# Redesigning a nanobody against YoeB

The surface covered by our nanobody was a stretch of β-sheet, the loops on either side of it and the edge of a helix. It belonged to YoeB, a bacterial endoribonuclease. Every structure and binding outcome here was computed, not measured.

The target sequence: MNLAFTPTGWDDLNYWADRDRATYKKVRVLLKEVVRTPFEGTGKPEPLKYQLGNVWSRRITQEHRLVYAVEDEQIVVLAARFHYGE

The starting nanobody, numbered sequentially rather than by an antibody scheme: QVQLVESGGGVVQPGRSLRLSCAASGFTVRNFSMGWYRQAPGKQRELVASILAIADYTNYADSVKGRFTISRDNSKNTMYLQMNSLKPEDTAVYYCAKYAGELGDEIDYWGQGTQVTVSS

Computed backbone of the complex, before any changes:
């Protein structure tokens, strides 16, 4: 199953790579698990309740989540850092 | 105060198109996830399409994929649902919904709905 990044998801990954190596390594571990087992694993994987069962989150830290969509042919990384909805 | 006002519903023949609008006030549509739901008589309200504020990711129910397109025009603070190749099973009241945040995990406001009827 292929792994794809939206611009936001890609920027978030690089944000961690540039600023917090421990968090970056955690995100990489989660991404490896998501590709193998999209619906189970570490970080308390949960579907977003008001979507169609295909958008999931896993905890990176208390504040930050990995948000991804499970599609037929790929996993799409939507975000890997908390963002404000102002 | 938040308001969502749907328009664009009507009676159309199968195979035709309609474009629904959801005019929003009291918040900026770009900052929040939004969705279109529908409810046919005797059925539960179901998600048709959503657009997540995060990454502008669009999501569609299998029954409408390839026929419906969700979009928004931030300059008009309005969300749209373009409905092509309409079928009788698309007959329903269509509601726009505002999610509480950019992840689409809670809905906090609904519109009043607009009727779409597809019949020959």
């Amino acid at each position: 199953m292929n792994l794809a990044f939206t611009p936001t998801g890609w920027d978030d990954l690089n944000y961690w790579a540039d600023r917090d190596r421990a968090t970056y390594k955690k995100v990489r571990v989660l991404l490896k698990e998501v590709v193998r087992t999209p619906f189970e694993g570490t970080g308390k994987p949960e579907p977003l309740k008001y979507q169609l069962g295909n958008v999931w989150s896993r905890r990176i830290t208390q504040e930050h989540r990995l948000v991804y969509a499970v599609e037929d042919e790929q996993i799409v990384v939507l975000a890997a850092r908390f963002h404000y909805g102002e | 105060q938040v308001q969502l006002v749907e328009s664009g519903g009507g009676v159309v023949q199968p195979g035709r198109s309609l474009r629904l609008s959801c005019a929003a006030s009291g918040f900026t549509v770009r900052n929040f996830s939004m969705g279109w739901y529908r409810q046919a008589p005797g059925k539960q309200r179901e998600l048709v399409a959503s657009i997540l504020a995060i990454a502008d990711y669009t999501n569609y129910a299998d029954s409408v994929k390839g026929r419906f397109t969700i979009s928004r025009d931030n300059s008009k603070n309005t969300m749209y649902l373009q409905m092509n190749s309409l079928k009788p099973e698309d007959t329903a009241v269509y509601y726009c919904a505002k999610y509480a945040g950019e992840l689409g995990d809670e809905i906090d406001y609904w519109g009043q709905g607009t009727q779409v009827t597809v019949s020959s």

At the outset, the binder's CDR2 lay across the sheet, with Y57 against target A69 and L78. Its CDR3 placed L103 on target V67, and both Y99 and I107 on target Y50. Framework residues Y37 and L47 also met the target loop running from Y50 to L52.

## L52F

With L52F in place, predicted binding stayed level. The CDR2 leucine had only grazed target Q51, V55 and L78, whereas phenylalanine rested against these and against target L48 and V67. The fuller contact brought no evident benefit, so leucine stayed.

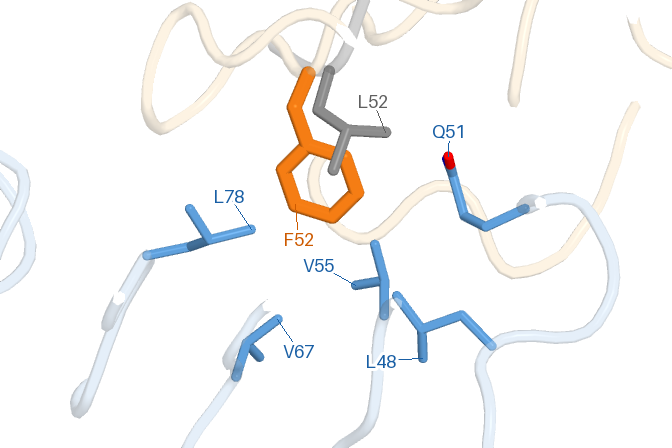
L52F, with the old side chain in gray, the new one in orange, and target L48, Q51, V55, V67 and L78 in blue. The close-ups each come from a single predicted structure, whose polar contacts are dashed; only those that persist from model to model count as bonds in the text.

## S50T/A55M/N59T

Given S50T/A55M/N59T, the nanobody was predicted to bind far more loosely. In CDR2, S50 and N59 had hydrogen-bonded to target Q51 and N54 respectively, and A55 had touched target T6. The variant could not be placed reliably, leaving the responsible mutation unknown.

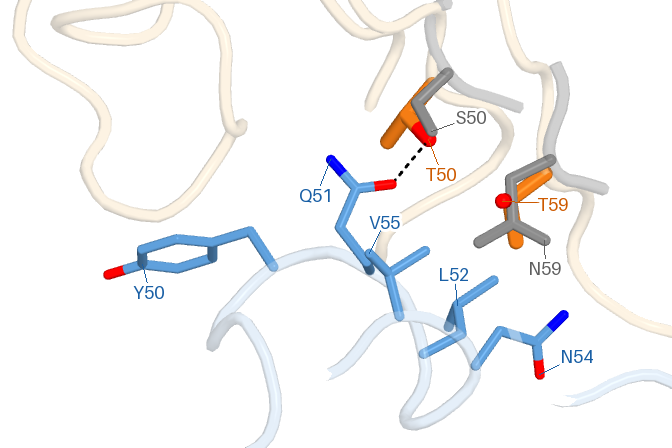
N59T and S50T beside target Q51, L52 and N54.

## L52Q

For L52Q, the predicted outcome was a large loss of affinity, and no dependable complex emerged. The binder's leucine had sat near target V55 and L78, so a polar amide was probably a poor match for these greasy neighbors.

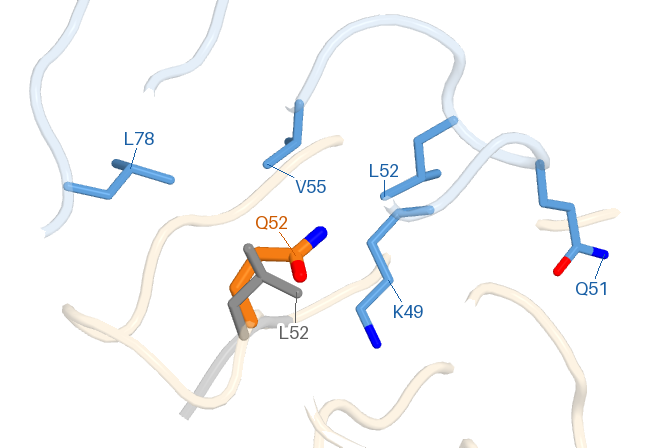
L52Q near target Q51, V55 and L78.

## N59M/G104V/D105V

With N59M/G104V/D105V, modelled binding fell. Methionine lay against target Q51, L52 and V55 but gave up the hydrogen bond to target N54. In CDR3, both original residues had skimmed the surface. Now V104 made no lasting contact, V105 leaned on target L48, Y50 and Q51, and binder I107 left target Y50. The added packing apparently did not repay the losses.

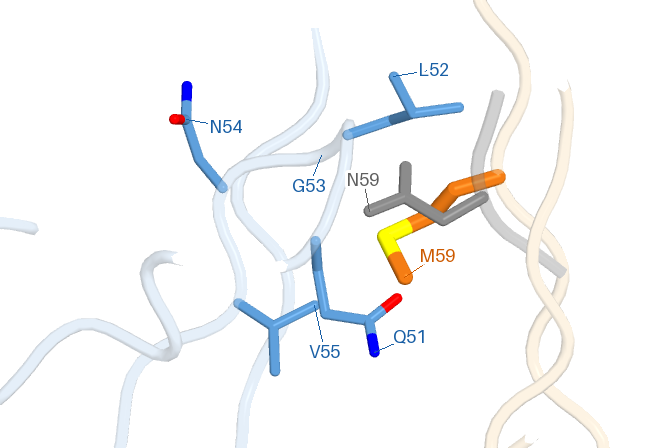
N59M among target Q51, L52, N54 and V55.

## S50N/Y99A/G104D

The S50N/Y99A/G104D variant was expected to bind much like the best design so far, still the starting one. Alanine surrendered the tyrosine's packing and backbone hydrogen bond at target Y50, and the aspartate found no steady partner. Meanwhile, binder position 50 moved its hydrogen bond from target Q51 to the backbone of target L52, and binder E106 reached target Y50. Gains and losses may have cancelled, and nothing was kept.

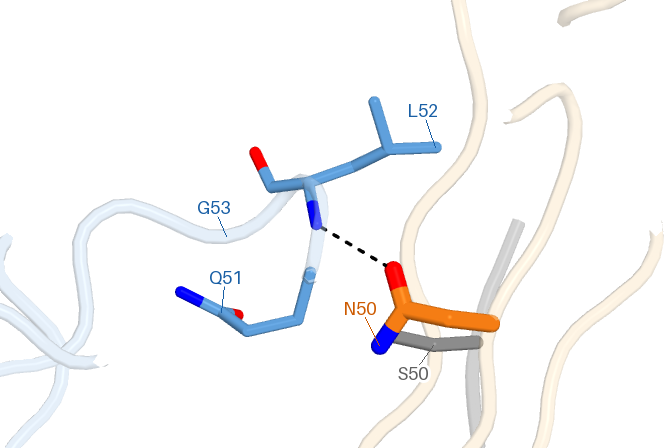
S50N beside target Q51, L52 and G53.

## I54T/Y57V/E102L

The prediction for I54T/Y57V/E102L was a steep loss of affinity. Binder I54 had rested on target H83, Y57 had hydrogen-bonded to target E71 while covering the sheet, and E102 had brushed the target's C-terminal loop. Shrinking two CDR2 side chains plausibly removed support, but this round gave no trustworthy structure to check.

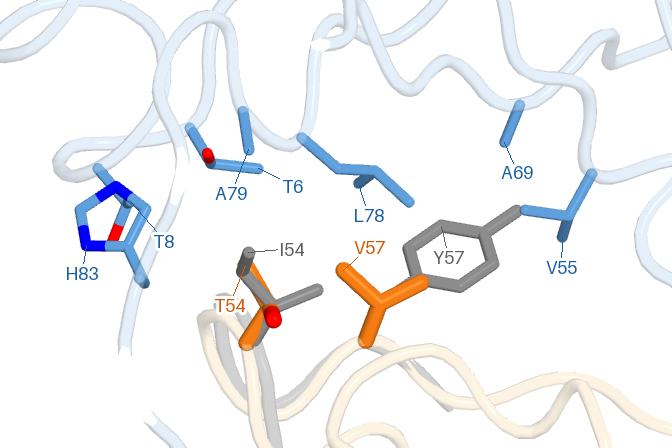
I54T and Y57V, laid onto the earlier design's pose, near target A69, L78 and H83.

## N59M

With N59M alone, predicted binding dropped. Methionine touched target Q51 and V55, replacing asparagine's contact with target L52 and hydrogen bond to target N54. Binder I107 again slipped off target Y50. This mutation could therefore account for the earlier setback without either valine.

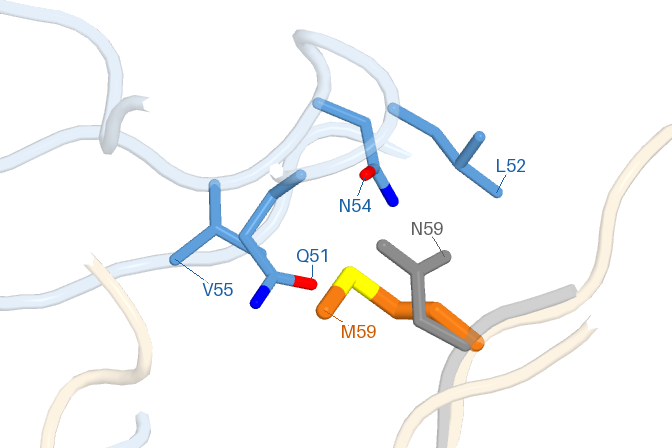
N59M next to target Q51, L52, N54 and V55.

## I54N/N59V/L103V

Carrying I54N/N59V/L103V, the binder was computed to hold YoeB much more loosely. The original side chains had met the target at H83, at L52 and N54, and at V67, respectively. With all these sites altered and no credible binding arrangement, the effects could not be separated.

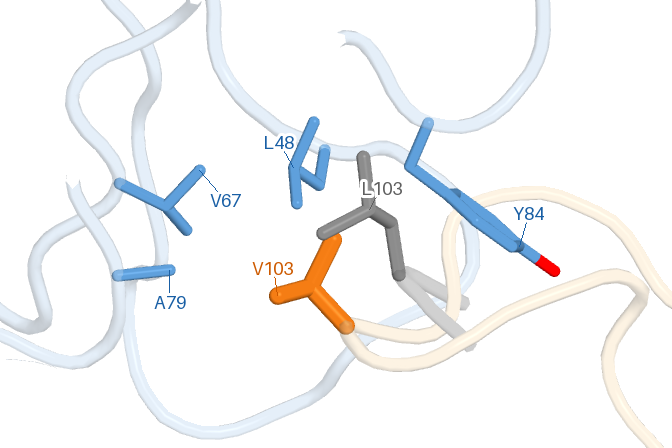
L103V near target L48, V67, A79 and Y84.

## F32Y

For F32Y, the prediction was essentially no change in affinity. Neither ring made persistent contact from this CDR1 position, so the added hydroxyl presumably had little to do. Phenylalanine remained.

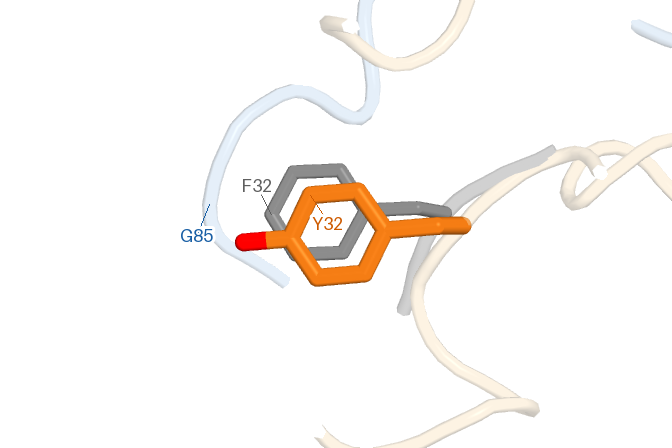
F32Y shown with target G85.

## L52N/N59S/Y99E

With L52N/N59S/Y99E in place, computed binding fell sharply, and the nanobody's position became uncertain. The mutations removed a leucine near target V55 and L78, an amide bonded to target N54, and a ring against target Y50. Polarity at binder position 52 was again a suspect, though not an isolated one.

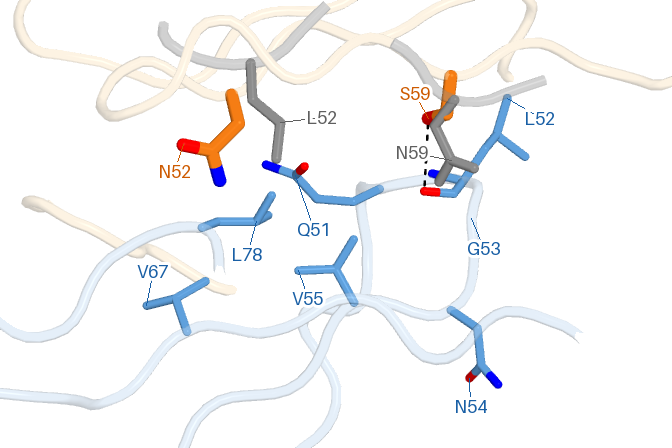
N59S and L52N near target N54, V55 and L78.

## D105L

The D105L variant was predicted to bind more tightly. The CDR3 aspartate had hovered by target L48, K49 and Y50, while leucine settled against target L48 and E86. Binder F32 and E102 also gained contacts with target Y84, the latter through a hydrogen bond between backbones. A neutral, greasy side chain may have suited a spot between a leucine and an acid. This became the best design so far.

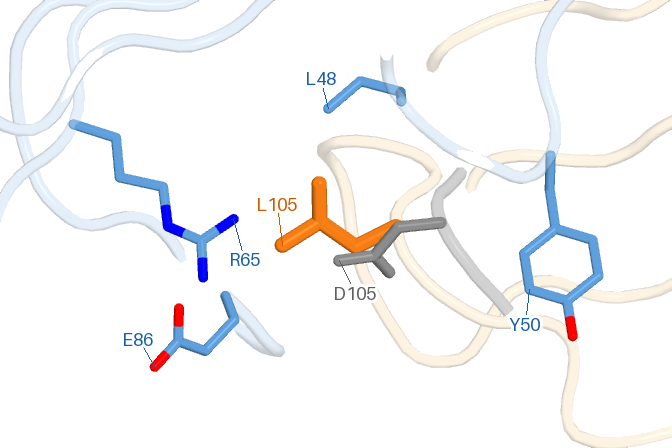
D105L among target L48, Y50, R65 and E86.

## S33N/L52F/E102W

For S33N/L52F/E102W, added on top of D105L, the predicted outcome was a large gain of affinity. Binder E102 had engaged target Y84. Tryptophan instead spread across target R65, V67, A79, R81, F82 and H83, and hydrogen-bonded to the H83 backbone. Its broad ring and NH donor seemed well matched to that patch.

Binder F52 turned glancing contacts into packing on target L48, Q51, V67 and L78, and N33 just reached target Q51, which serine had not. Binder L105 lost its packing. This round alone could not divide the credit, and all three mutations were carried forward.

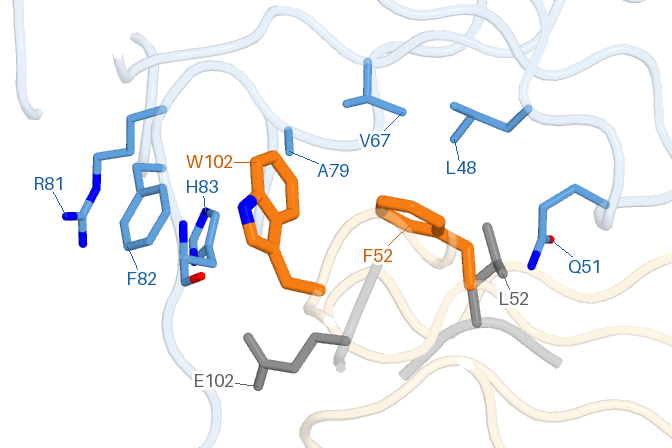
E102W and L52F against target L48, Q51, V67, A79, R81, F82 and H83.

## N33Q

With N33Q, predicted binding fell steeply. The longer CDR1 amide gained a hydrogen bond to target Q51, but binder F52, N59 and W102 lost touch with target V67, L52 and A79, respectively. One new bond apparently came at the expense of the surrounding fit.

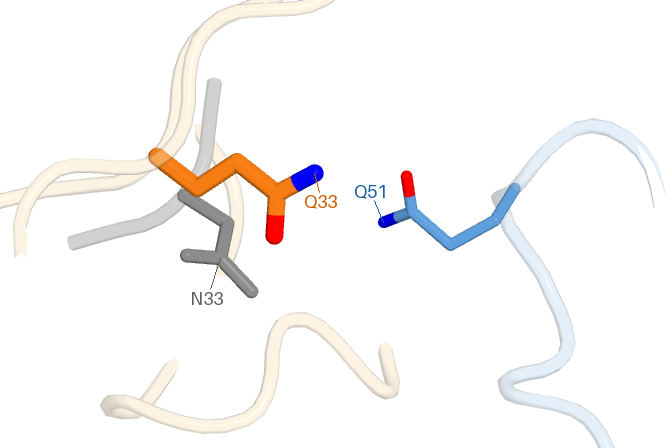
N33Q beside target Q51.

## W102K

Given W102K, the nanobody was expected to bind far more weakly. Lysine merely brushed target H83, abandoning the patch and backbone bond that tryptophan had held. Losing the ring was a likely cause, and a positive charge near target R65 and R81 may have added to it.

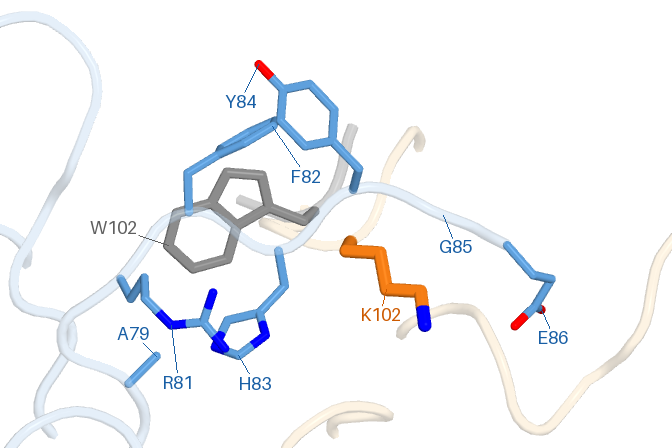
W102K near target A79, R81, F82 and H83.

## Y57L

The computed result for Y57L was a major loss of affinity, with no reliable placement on YoeB. Tyrosine had covered target V55, A69 and L78 while hydrogen-bonding to target E71. Leucine offered neither ring nor hydroxyl, suggesting that hydrophobicity alone was insufficient.

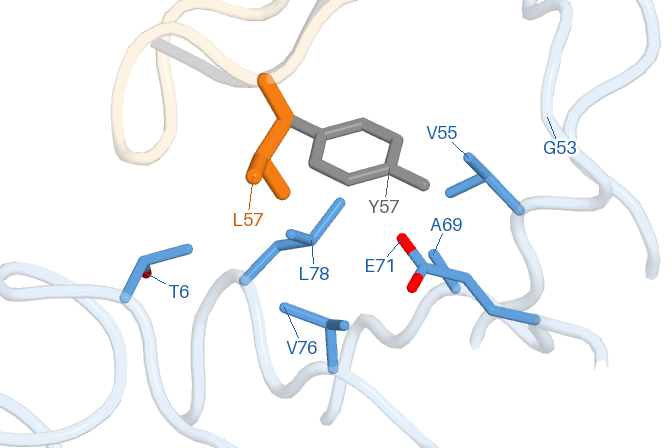
Y57L, laid onto the earlier design's pose, near target V55, A69, E71 and L78.

## W102I

With W102I in place, modelled binding dropped heavily. Of tryptophan's target partners, isoleucine kept only H83, without the hydrogen bond. Since an uncharged replacement also fared badly, the missing indole looked like the shared explanation.

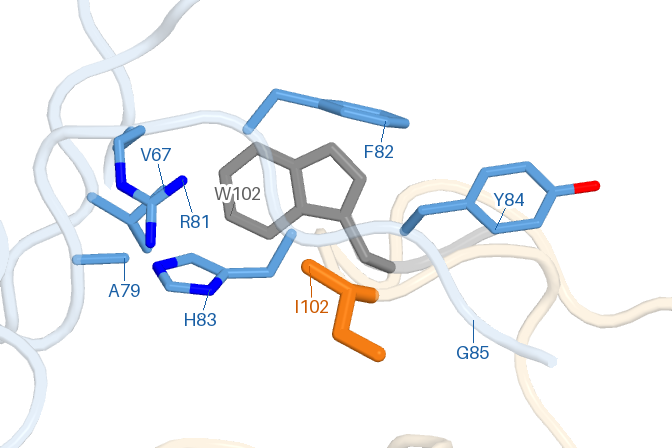
W102I near target V67, A79, R81 and H83.

## F52L/W102R/L105D

The F52L/W102R/L105D variant was predicted to bind much more loosely. Leucine retreated to target V55, aspartate met target K49, and arginine only skimmed target H83 and Y84. This fitted the other tryptophan replacements, although the two reversions may have contributed.

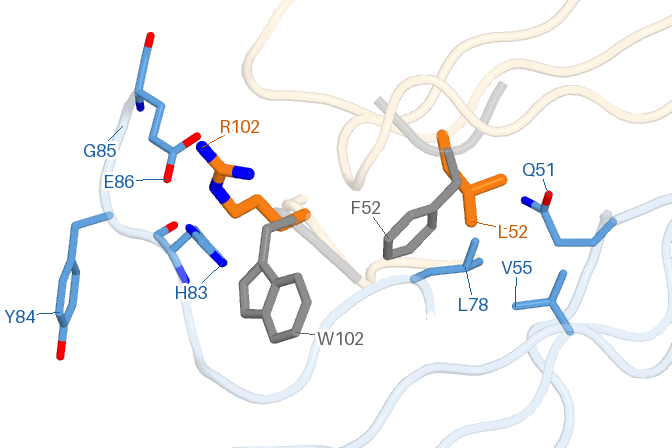
W102R and F52L near target V55, L78, H83 and Y84.

## S50T

For S50T, the predicted outcome was a gain of affinity. By now, the binder's serine lay against target Q51 and L52 and hydrogen-bonded to the latter's backbone. Threonine preserved all this and added a hydrogen bond to target Q51, perhaps because its methyl group oriented the hydroxyl. Its earlier poor showing had come in a different background, alongside two other mutations. This time it was kept.

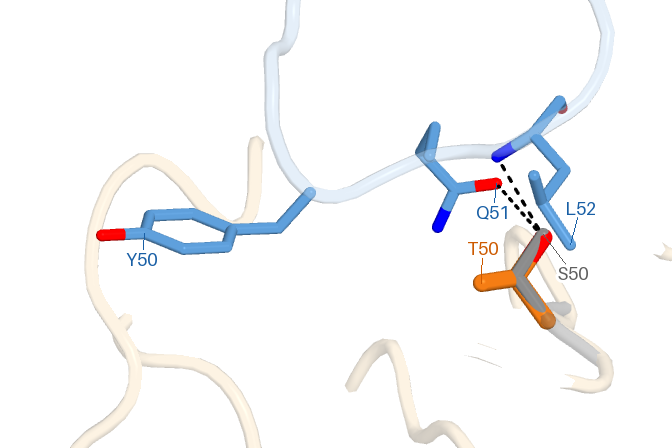
S50T beside target Y50, Q51 and L52.

## S33N/S50T/L52F/E102W/D105L

That last round produced the overall best design, with a confidently modelled interface and predicted binding far better than at the start.

Its sequence: QVQLVESGGGVVQPGRSLRLSCAASGFTVRNFNMGWYRQAPGKQRELVATIFAIADYTNYADSVKGRFTISRDNSKNTMYLQMNSLKPEDTAVYYCAKYAGWLGLEIDYWGQGTQVTVSS

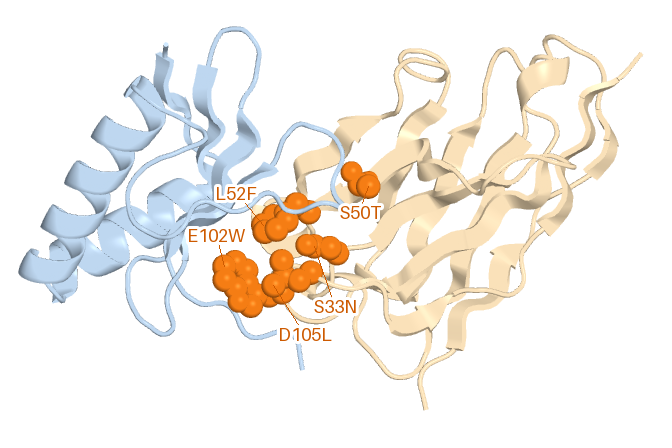
The final complex, with YoeB in pale blue, the nanobody in pale orange and the mutated side chains as orange spheres.

So what did YoeB want from a binder? The predictions favored aromatic side chains over its sheet: tryptophan at binder position 102, reaching the backbone of target H83, and tyrosine at 57, reaching target E71. They favored a hydrophobic residue at binder position 52, although phenylalanine showed no advantage by itself.

Around target Q51 and L52, they favored compact polar residues on the binder: threonine at 50 and asparagine at 33 and 59. Leucine at binder position 105 helped when introduced, though its packing did not persist. Binder Y99 and I107 covered target Y50, but one variant lost both contacts at no net predicted cost.

The predictions argued against a polar amide at binder position 52, longer side chains at 33 or 59, and giving up the rings at 57 or 102.